The target is the lysozyme inhibitor LprI-like N-terminal domain-containing protein from Clostridium.

Target sequence: MNKDKEIVTEKENEIINNENTFKDDESIIEDETKGKDEDKIISNKQKYLDEMDILDENLNMKLKGKLEGTNLEMIEAESEMYEAWDEILNKVYSEIINKLSQEEKDKLILEENNWIKERDKKADAAAKEVEGGSMEPLAKITSLVVSTKERCYELVNNYMK

Starting minibinder sequence: QVYDLNELANGSDPIGHILYYKGRRVARKAFRRAIALAGDAEDEIFRAVAQESLEEQFEIFVEENPDIEEDDLETIREIAQQVLDLFVAAFLAQ

Predicted complex (target, then binder):
């Protein structure tokens, strides 16, 4: 292989792999301000929001190739994303429950049980939108990822300080 | 049709998310093909080759995915066009 072909391949990979050219998460990272002039007291809520934003970025960067791959590769990527978000969901939920009064615990337990039912309904609806094709399993797992990630942010925003 | 690509990738519509990544796959293959064929060409020639590569790669995608509904195929094509235009613009800006 000559050097000119290798250089062109490197340039195209940089453009393709630089997902941030049109999905830049510029507003979430506070690196600019952290190194500057103000001491920042980071709340438990903000700590979790930051960790989830970093997780989301890391998952998308790691799994980008599979997400752009075959149906099976896409399912593998979405399954890994689901496992990561489900783990965070369980952690967030446990931390919130441990800090609530019994009355508030009972309310959140019911709320979470209802959310699980709604999550499963949405996954079934997504599968039905593409029924009769190779996209059914992919639609189901993708719906679970979307719902679970959204729930993590919802719990942190609504219950943490 | 112009899509909010960030909303497709990160939003609450799982079908839109899937169609987005399938569109990206088509656009990526077209872009890599255009680089291989015309990466050193003048801008207008590169743009024309990229567009022809998109049409070719989309035809291959359709053949490989006979069970995808026509409305979803059209959405994938539109997303692939929009994504390819971003790849081409970034490449030519260097």
């Amino acid at each position: 292989m000559n050097k000119d072909k290798e250089i062109v391949t490197e340039k195209e990979n940089e453009i393709i792999n630089n997902e941030n050219t049109f999905k830049d998460d510029e507003s979430i990272i506070e690196d600019e301000t952290k190194g500057k002039d103000e001491d920042k007291i980071i709340s438990n809520k903000q700590k979790y929001l930051d960790e989830m934003d970093i997780l989301d970025e890391n998952l998308n960067m790691k799994l980008k190739g599979k997400l752009e791959g075959t149906n099976l590769e896409m399912i593998e990527a979405e399954s890994e994303m689901y496992e990561a978000w489900d783990e965070i969901l369980n952690k967030v939920y446990s931390e919130i429950i441990n800090k609530l009064s019994q009355e508030e615990k009972d309310k959140l337990i019911l709320e979470e049980n209802n959310w699980i039912k709604e999550r499963d309904k949405k996954a079934d609806a997504a599968a039905k939108e593409v029924e009769g094709g190779s996209m059914e399993p992919l639609a189901k797992i993708t719906s679970l990822v979307v719902s679970t990630k959204e729930r993590c942010y919802e719990l942190v925003n609504n219950y943490m300080k | 049709q112009v899509y909010d690509l960030n909303e497709l990738a990160n939003g609450s519509d799982p079908i839109g998310h899937i169609l987005y990544y399938k569109g990206r796959r088509v656009a990526r293959k077209a872009f890599r093909r255009a680089i291989a064929l015309a990466g050193d060409a003048e801008d207008e020639i590169f743009r024309a080759v990229a567009q022809e590569s998109l049409e070719e790669q989309f035809e291959i995608f359709v053949e490989e995915n006979p069970d995808i509904e026509e409305d979803d195929l059209e959405t994938i094509r539109e997303i692939a066009q929009q994504v390819l235009d971003l790849f081409v613009a970034a490449f030519l800006a260097q």

All structures and outcomes here are computed predictions, and none has been confirmed by experiment.

## Mutant 1: R32T

Binder R32, in helix 2, forms a salt bridge with target E12, hydrogen-bonds to N13 and touches I16. Would R32T be predicted to bind less well than the running best, here the starting design?

Result: No, about as well, so the edit is not kept. T32 makes no steady target contact and the pose shifts, suggesting that the arginine's interactions are dispensable.

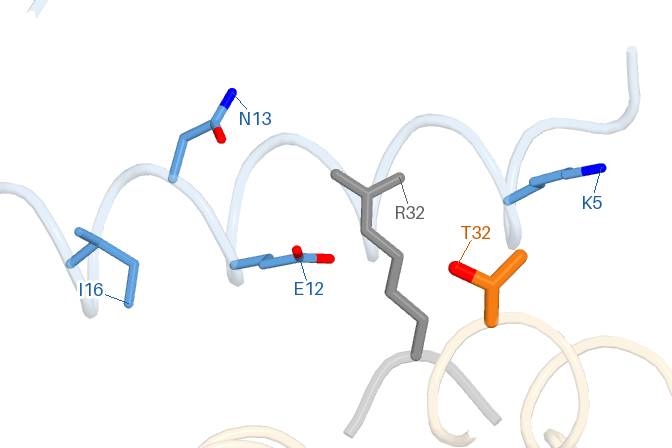
R32T near target E12, N13 and I16, with the old side chain gray, the new one orange and target residues blue. Throughout, dashed lines are the polar contacts of just the one model drawn; the discussion ignores those that don't recur across predictions.

## Mutant 2: K22M

Binder K22, in helix 2, hydrogen-bonds to target N71 and lies against M74 and M135. Is K22M predicted to be worse at binding than the running best?

Result: Yes, worse, and K22 stays. Methionine keeps only the M74 contact. Lysine probably fits because it combines a greasy stem for the methionines with an amine for N71.

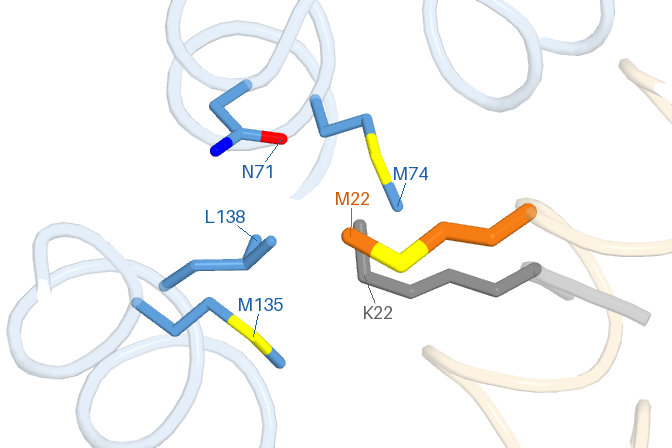
K22M with target N71, M74, M135 and L138.

## Mutant 3: F91Y

Binder F91, in helix 4, rests on target I15. If F91Y were built, would it be expected to beat the running best?

Result: Probably not; they would be even, and F91 stays. Y91 has no steady target partner, so the I15 contact seems to contribute little.

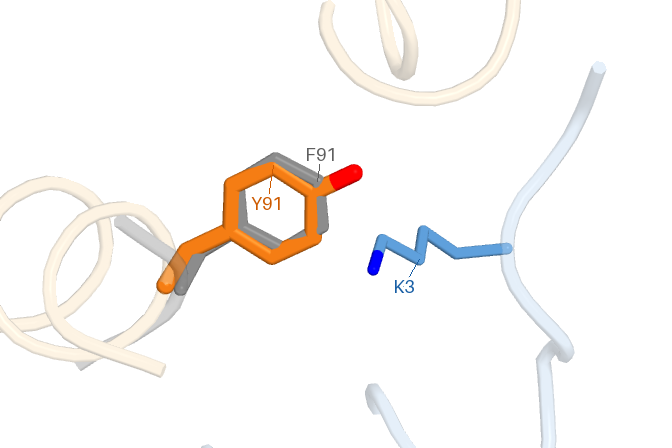
F91Y near target K3, with the old binder laid onto the new pose.

## Mutant 4: G16A+D72Y

Binder G16, in helix 2, has no steady target contact, while D72, in helix 4, grazes target V130. Does G16A+D72Y compromise predicted recognition of the target?

Result: No, predicted recognition improves, and this becomes the running best. Y72 lies against V130 and hydrogen-bonds to the side chain and backbone of target E129, while the edit also removes a negative charge near that glutamate. A16 makes no steady contact but may stabilize its helix. Neither edit is tested alone, so the credit cannot be divided.

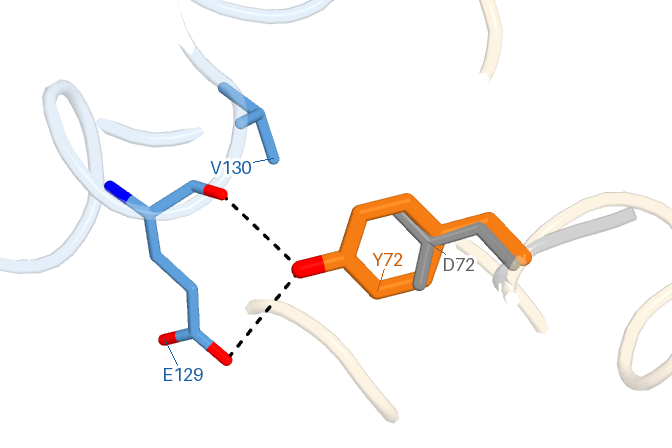
D72Y with target E129 and V130.

## Mutant 5: Q94D

Q94, the binder's C-terminal residue, brushes target K11 and I15. Is Q94D deleterious to modelled binding?

Result: No, it is neutral and is not kept. D94 forms a salt bridge with K11, but an ion pair at a presumably mobile chain end may be worth little.

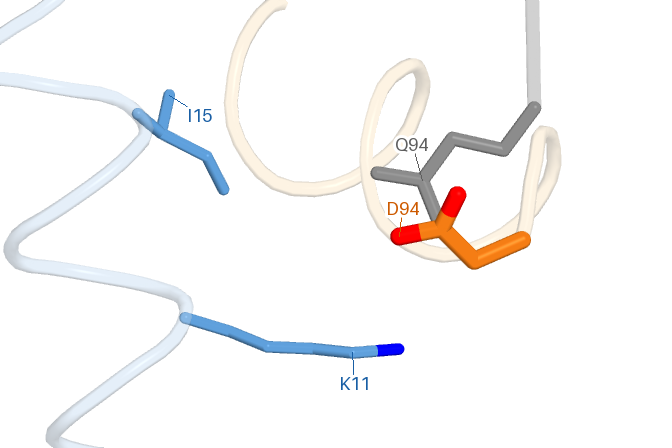
Q94D with target K11 and I15.

## Mutant 6: H17R

Binder H17, in helix 2, hydrogen-bonds to target E78 and sits against T142. Would H17R be predicted to bind less well than the running best?

Result: No, it is predicted to bind better and becomes the running best. R17 keeps the T142 contact and forms a salt bridge with E78. A long, positively charged side chain likely complements this glutamate better than a mostly neutral histidine.

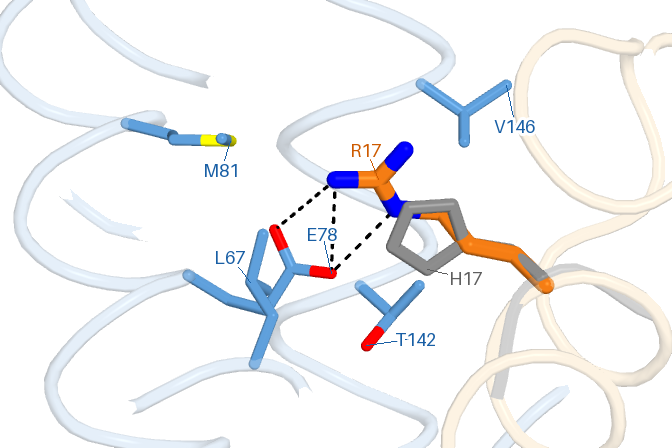
H17R with target L67, E78, M81, T142 and V146.

## Mutant 7: F31I

Binder F31, in helix 2, lies across target E12, I15 and I16. Is F31I predicted to be worse at binding than the running best?

Result: No, they are comparable, and F31 stays. I31 reaches only I16, so the ring's broader coverage appears unnecessary.

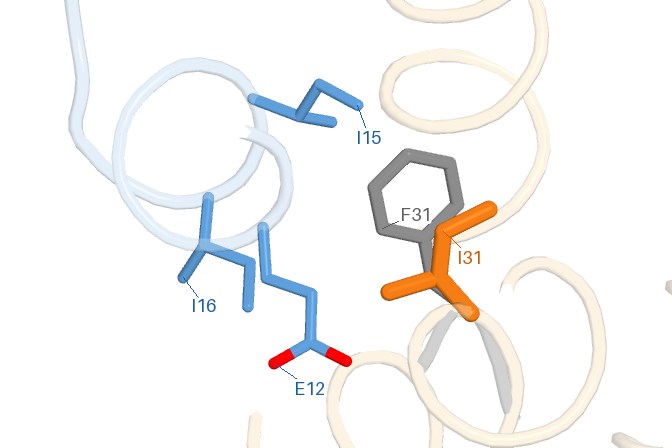
F31I with target E12, I15 and I16.

## Mutant 8: R17N+F87L

Binder R17 pairs with target E78 and touches T142; binder F87, in helix 4, covers target I15 and I16. If R17N+F87L were built, would it be expected to beat the running best?

Result: Probably not; it would fall short, and both edits are dropped. N17 touches T142 but loses the salt bridge, while L87 keeps both isoleucines and adds target E12. The lost charge pair is a plausible cause, although the pose shifts and neither edit is isolated.

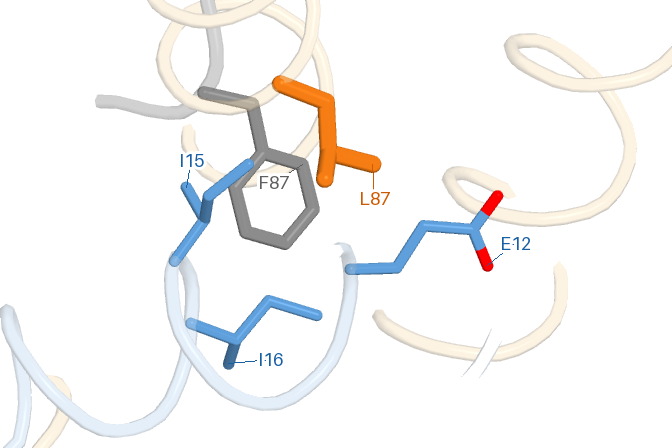
F87L with target E12, I15 and I16.

## Mutant 9: Q94V

Binder Q94 makes only glancing contact with target K11 and I15. Does Q94V compromise predicted recognition?

Result: No, predicted recognition is unaffected, and Q94 stays. V94 settles against K11. Since aspartate makes no difference either, this terminus seems indifferent to side-chain chemistry.

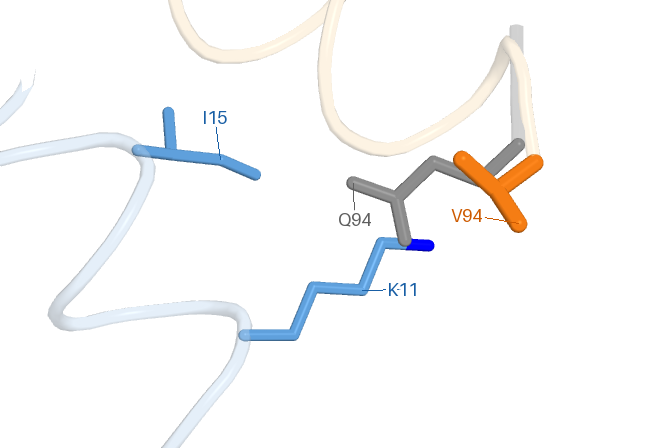
Q94V with target K11 and I15.

## Mutant 10: Y21Q+A90R

Binder Y21, in helix 2, leans on target L67, and binder A90, in helix 4, on target I15. Is Y21Q+A90R deleterious to modelled binding?

Result: Yes, strongly, and both edits are dropped. Q21 touches L67 and target M74, R90 still touches I15, and binder K22 loses M74. Glutamine may cover the leucine less well than an aromatic ring, or a bulky, charged arginine may suit the isoleucine poorly. The contacts do not settle which.

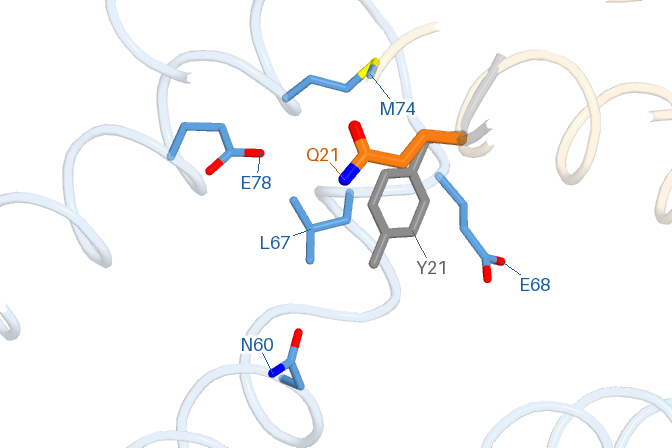
Y21Q with target N60, L67, E68, M74 and E78.

## Mutant 11: F87I

Binder F87 presses against target I15 and I16. Would F87I be predicted to bind less well than the running best?

Result: No, about as well, and F87 stays. I87 keeps both partners, suggesting that a nonpolar side chain can serve here without being aromatic.

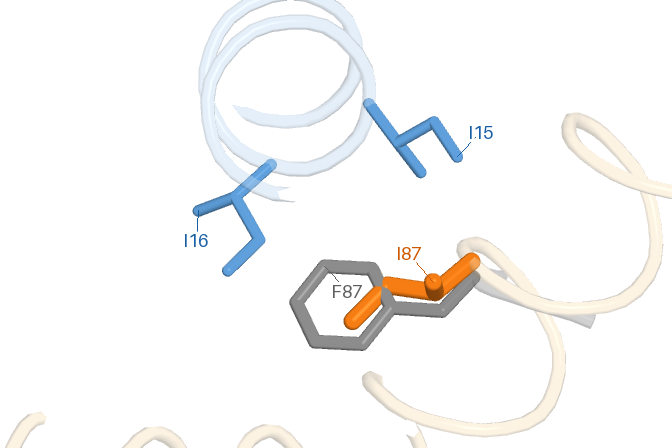
F87I with target I15 and I16.

## Mutant 12: F91L

The ring of binder F91 contacts target I15. Is F91L predicted to be worse at binding than the running best?

Result: No, they are comparable, and F91 stays. The pose shifts and L91 only skims target V8. As with tyrosine, giving up I15 seems to cost little.

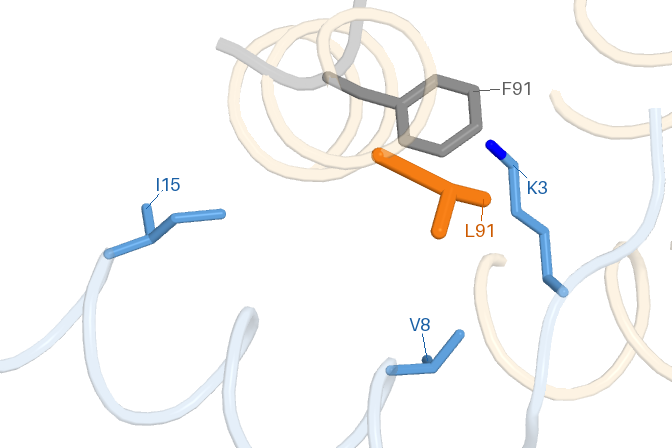
F91L with target K3, V8 and I15.

## Mutant 13: F31L

Binder F31 spans target E12, I15 and I16. If F31L were built, would it be expected to beat the running best?

Result: Probably not; they would be even, and F31 stays. L31 touches only I15, whereas I31 touches only I16, so neither contact looks essential.

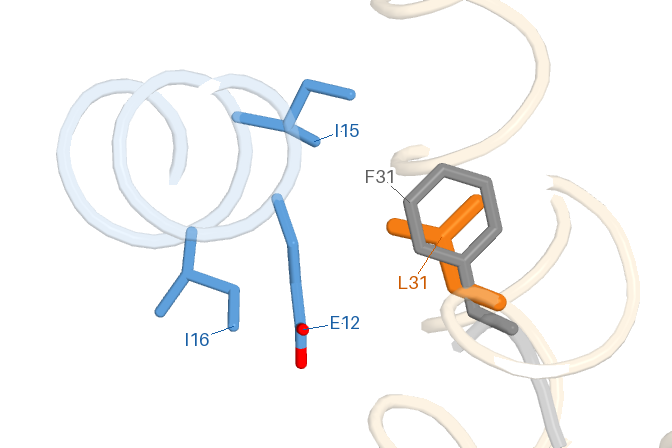
F31L with target E12, I15 and I16.

## Mutant 14: R32E

Binder R32 has a salt bridge to target E12, a hydrogen bond to N13 and contact with I16. Does R32E compromise predicted recognition?

Result: No, predicted recognition improves, and this becomes the running best. E32 makes no steady target contact. In the shifted pose, binder R28 leaves target I16, lies against E68 and nears the like-charged K64, while binder L86 reaches target I15. The contacts do not explain the gain, and because R32T is neutral, removing arginine seems insufficient. Glutamate might act indirectly, by easing repulsion within this arginine-rich helix.

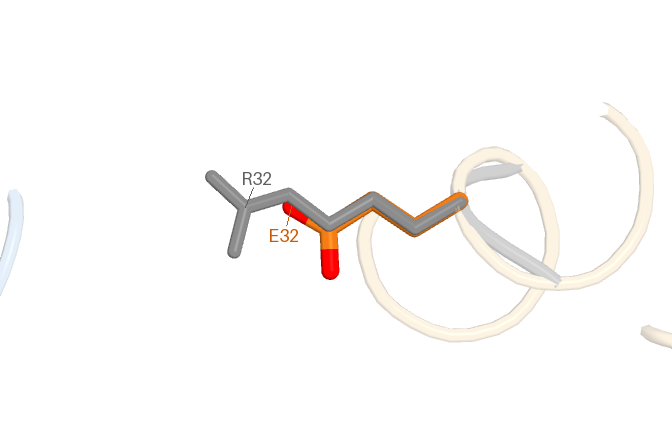
R32E, with the old binder laid onto the new pose and no target residue close enough to draw.

## Mutant 15: I18V

Binder I18, in helix 2, nestles against target L138, A139 and T142. Is I18V deleterious to modelled binding?

Result: No, it is neutral and is not kept. V18 loses A139 but holds L138 and T142, so a slightly smaller branched side chain apparently suffices on this largely nonpolar patch.

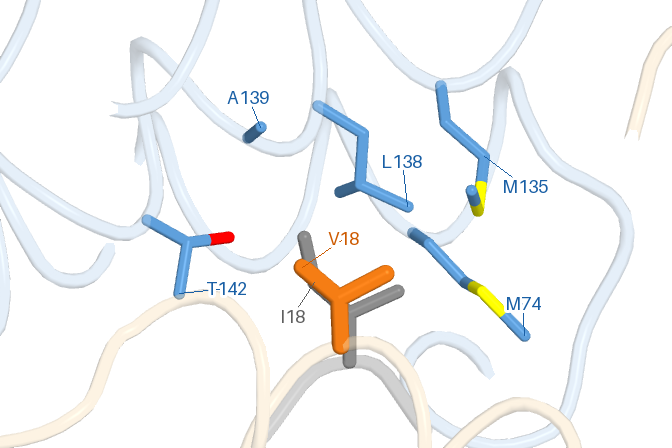
I18V with target M74, M135, L138, A139 and T142.

## Mutant 16: F31Y

In the current pose, binder F31 touches only target E12. Would F31Y be predicted to bind less well than the running best?

Result: No, about as well, and F31 stays. Y31 makes no steady target contact, further evidence that this position is peripheral.

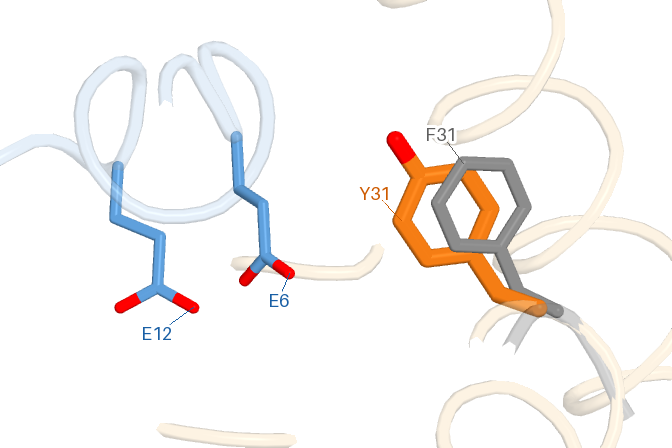
F31Y with target E6 and E12.

## Mutant 17: R17F+Y72M

Binder R17 pairs with target E78 and touches T142; binder Y72 hydrogen-bonds to target E129 and rests on V130. Is R17F+Y72M predicted to be worse at binding than the running best?

Result: Yes, worse, and both edits are dropped. The pose shifts, F17 contacts target L67 and T142, and M72 keeps V130. Neither can bond to the glutamates, and nonpolar contact apparently fails to compensate, though each edit's share is unknown.

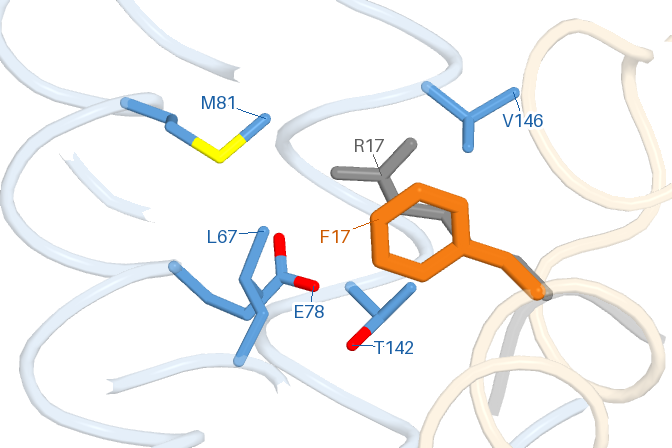
R17F with target L67, E78, M81, T142 and V146.

## Mutant 18: P14N

Binder P14, near the start of helix 2, sits against target T142 and S143. If P14N were built, would it be expected to beat the running best?

Result: Probably not; it would fall far short, and P14 stays. N14 touches the same residues, so its contacts do not explain the loss. Proline's rigid ring may set the start of the helix and fit this surface without needing hydrogen-bond partners.

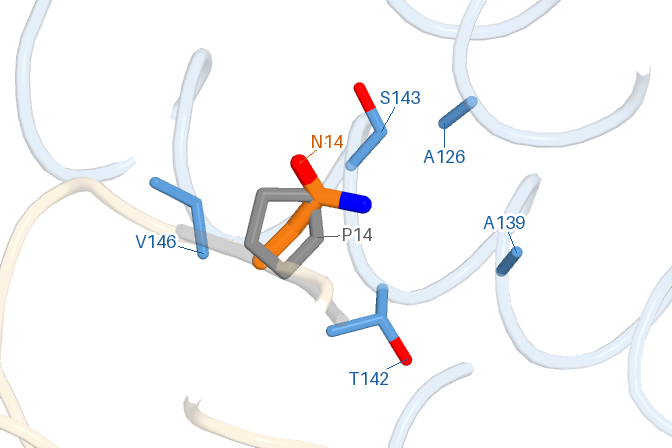
P14N with target A126, A139, T142, S143 and V146.

## What the predictions favor

The best design carries G16A+H17R+R32E+D72Y and is predicted to bind far better than the start, with a confidently modelled interface.

Final sequence: QVYDLNELANGSDPIARILYYKGRRVARKAFERAIALAGDAEDEIFRAVAQESLEEQFEIFVEENPDIEEDYLETIREIAQQVLDLFVAAFLAQ

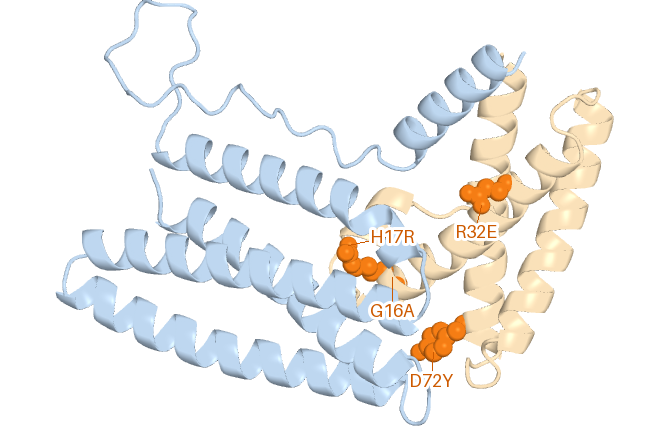
The final complex, with the target pale blue, the binder pale orange and side chains that differ from the start as orange spheres.

The predictions favor an interface centered on binder helix 2: proline at 14 against target T142 and S143, arginine at 17 for target E78, a branched nonpolar residue at 18 for target L138 and T142, and lysine at 22 for target N71, M74 and M135. Binder Y72 against target E129 and V130, along with A16, is supported only as a pair of edits. Binder Y21 and A90 are likewise best kept together. Glutamate is favored at binder position 32, for unclear reasons.

Binder R24, R25 and R28 gather around target E68, and binder D67 hydrogen-bonds to target S134, but these positions are untested. Binder positions 31, 91 and 94 tolerate every replacement tried, and 87 accepts isoleucine.

The predictions argue against asparagine at 14, methionine at 22, Y21Q+A90R, and the combinations that give up arginine at 17. They favor pairing the target's E78 and E129 with complementary side chains while preserving the nonpolar contacts beside them.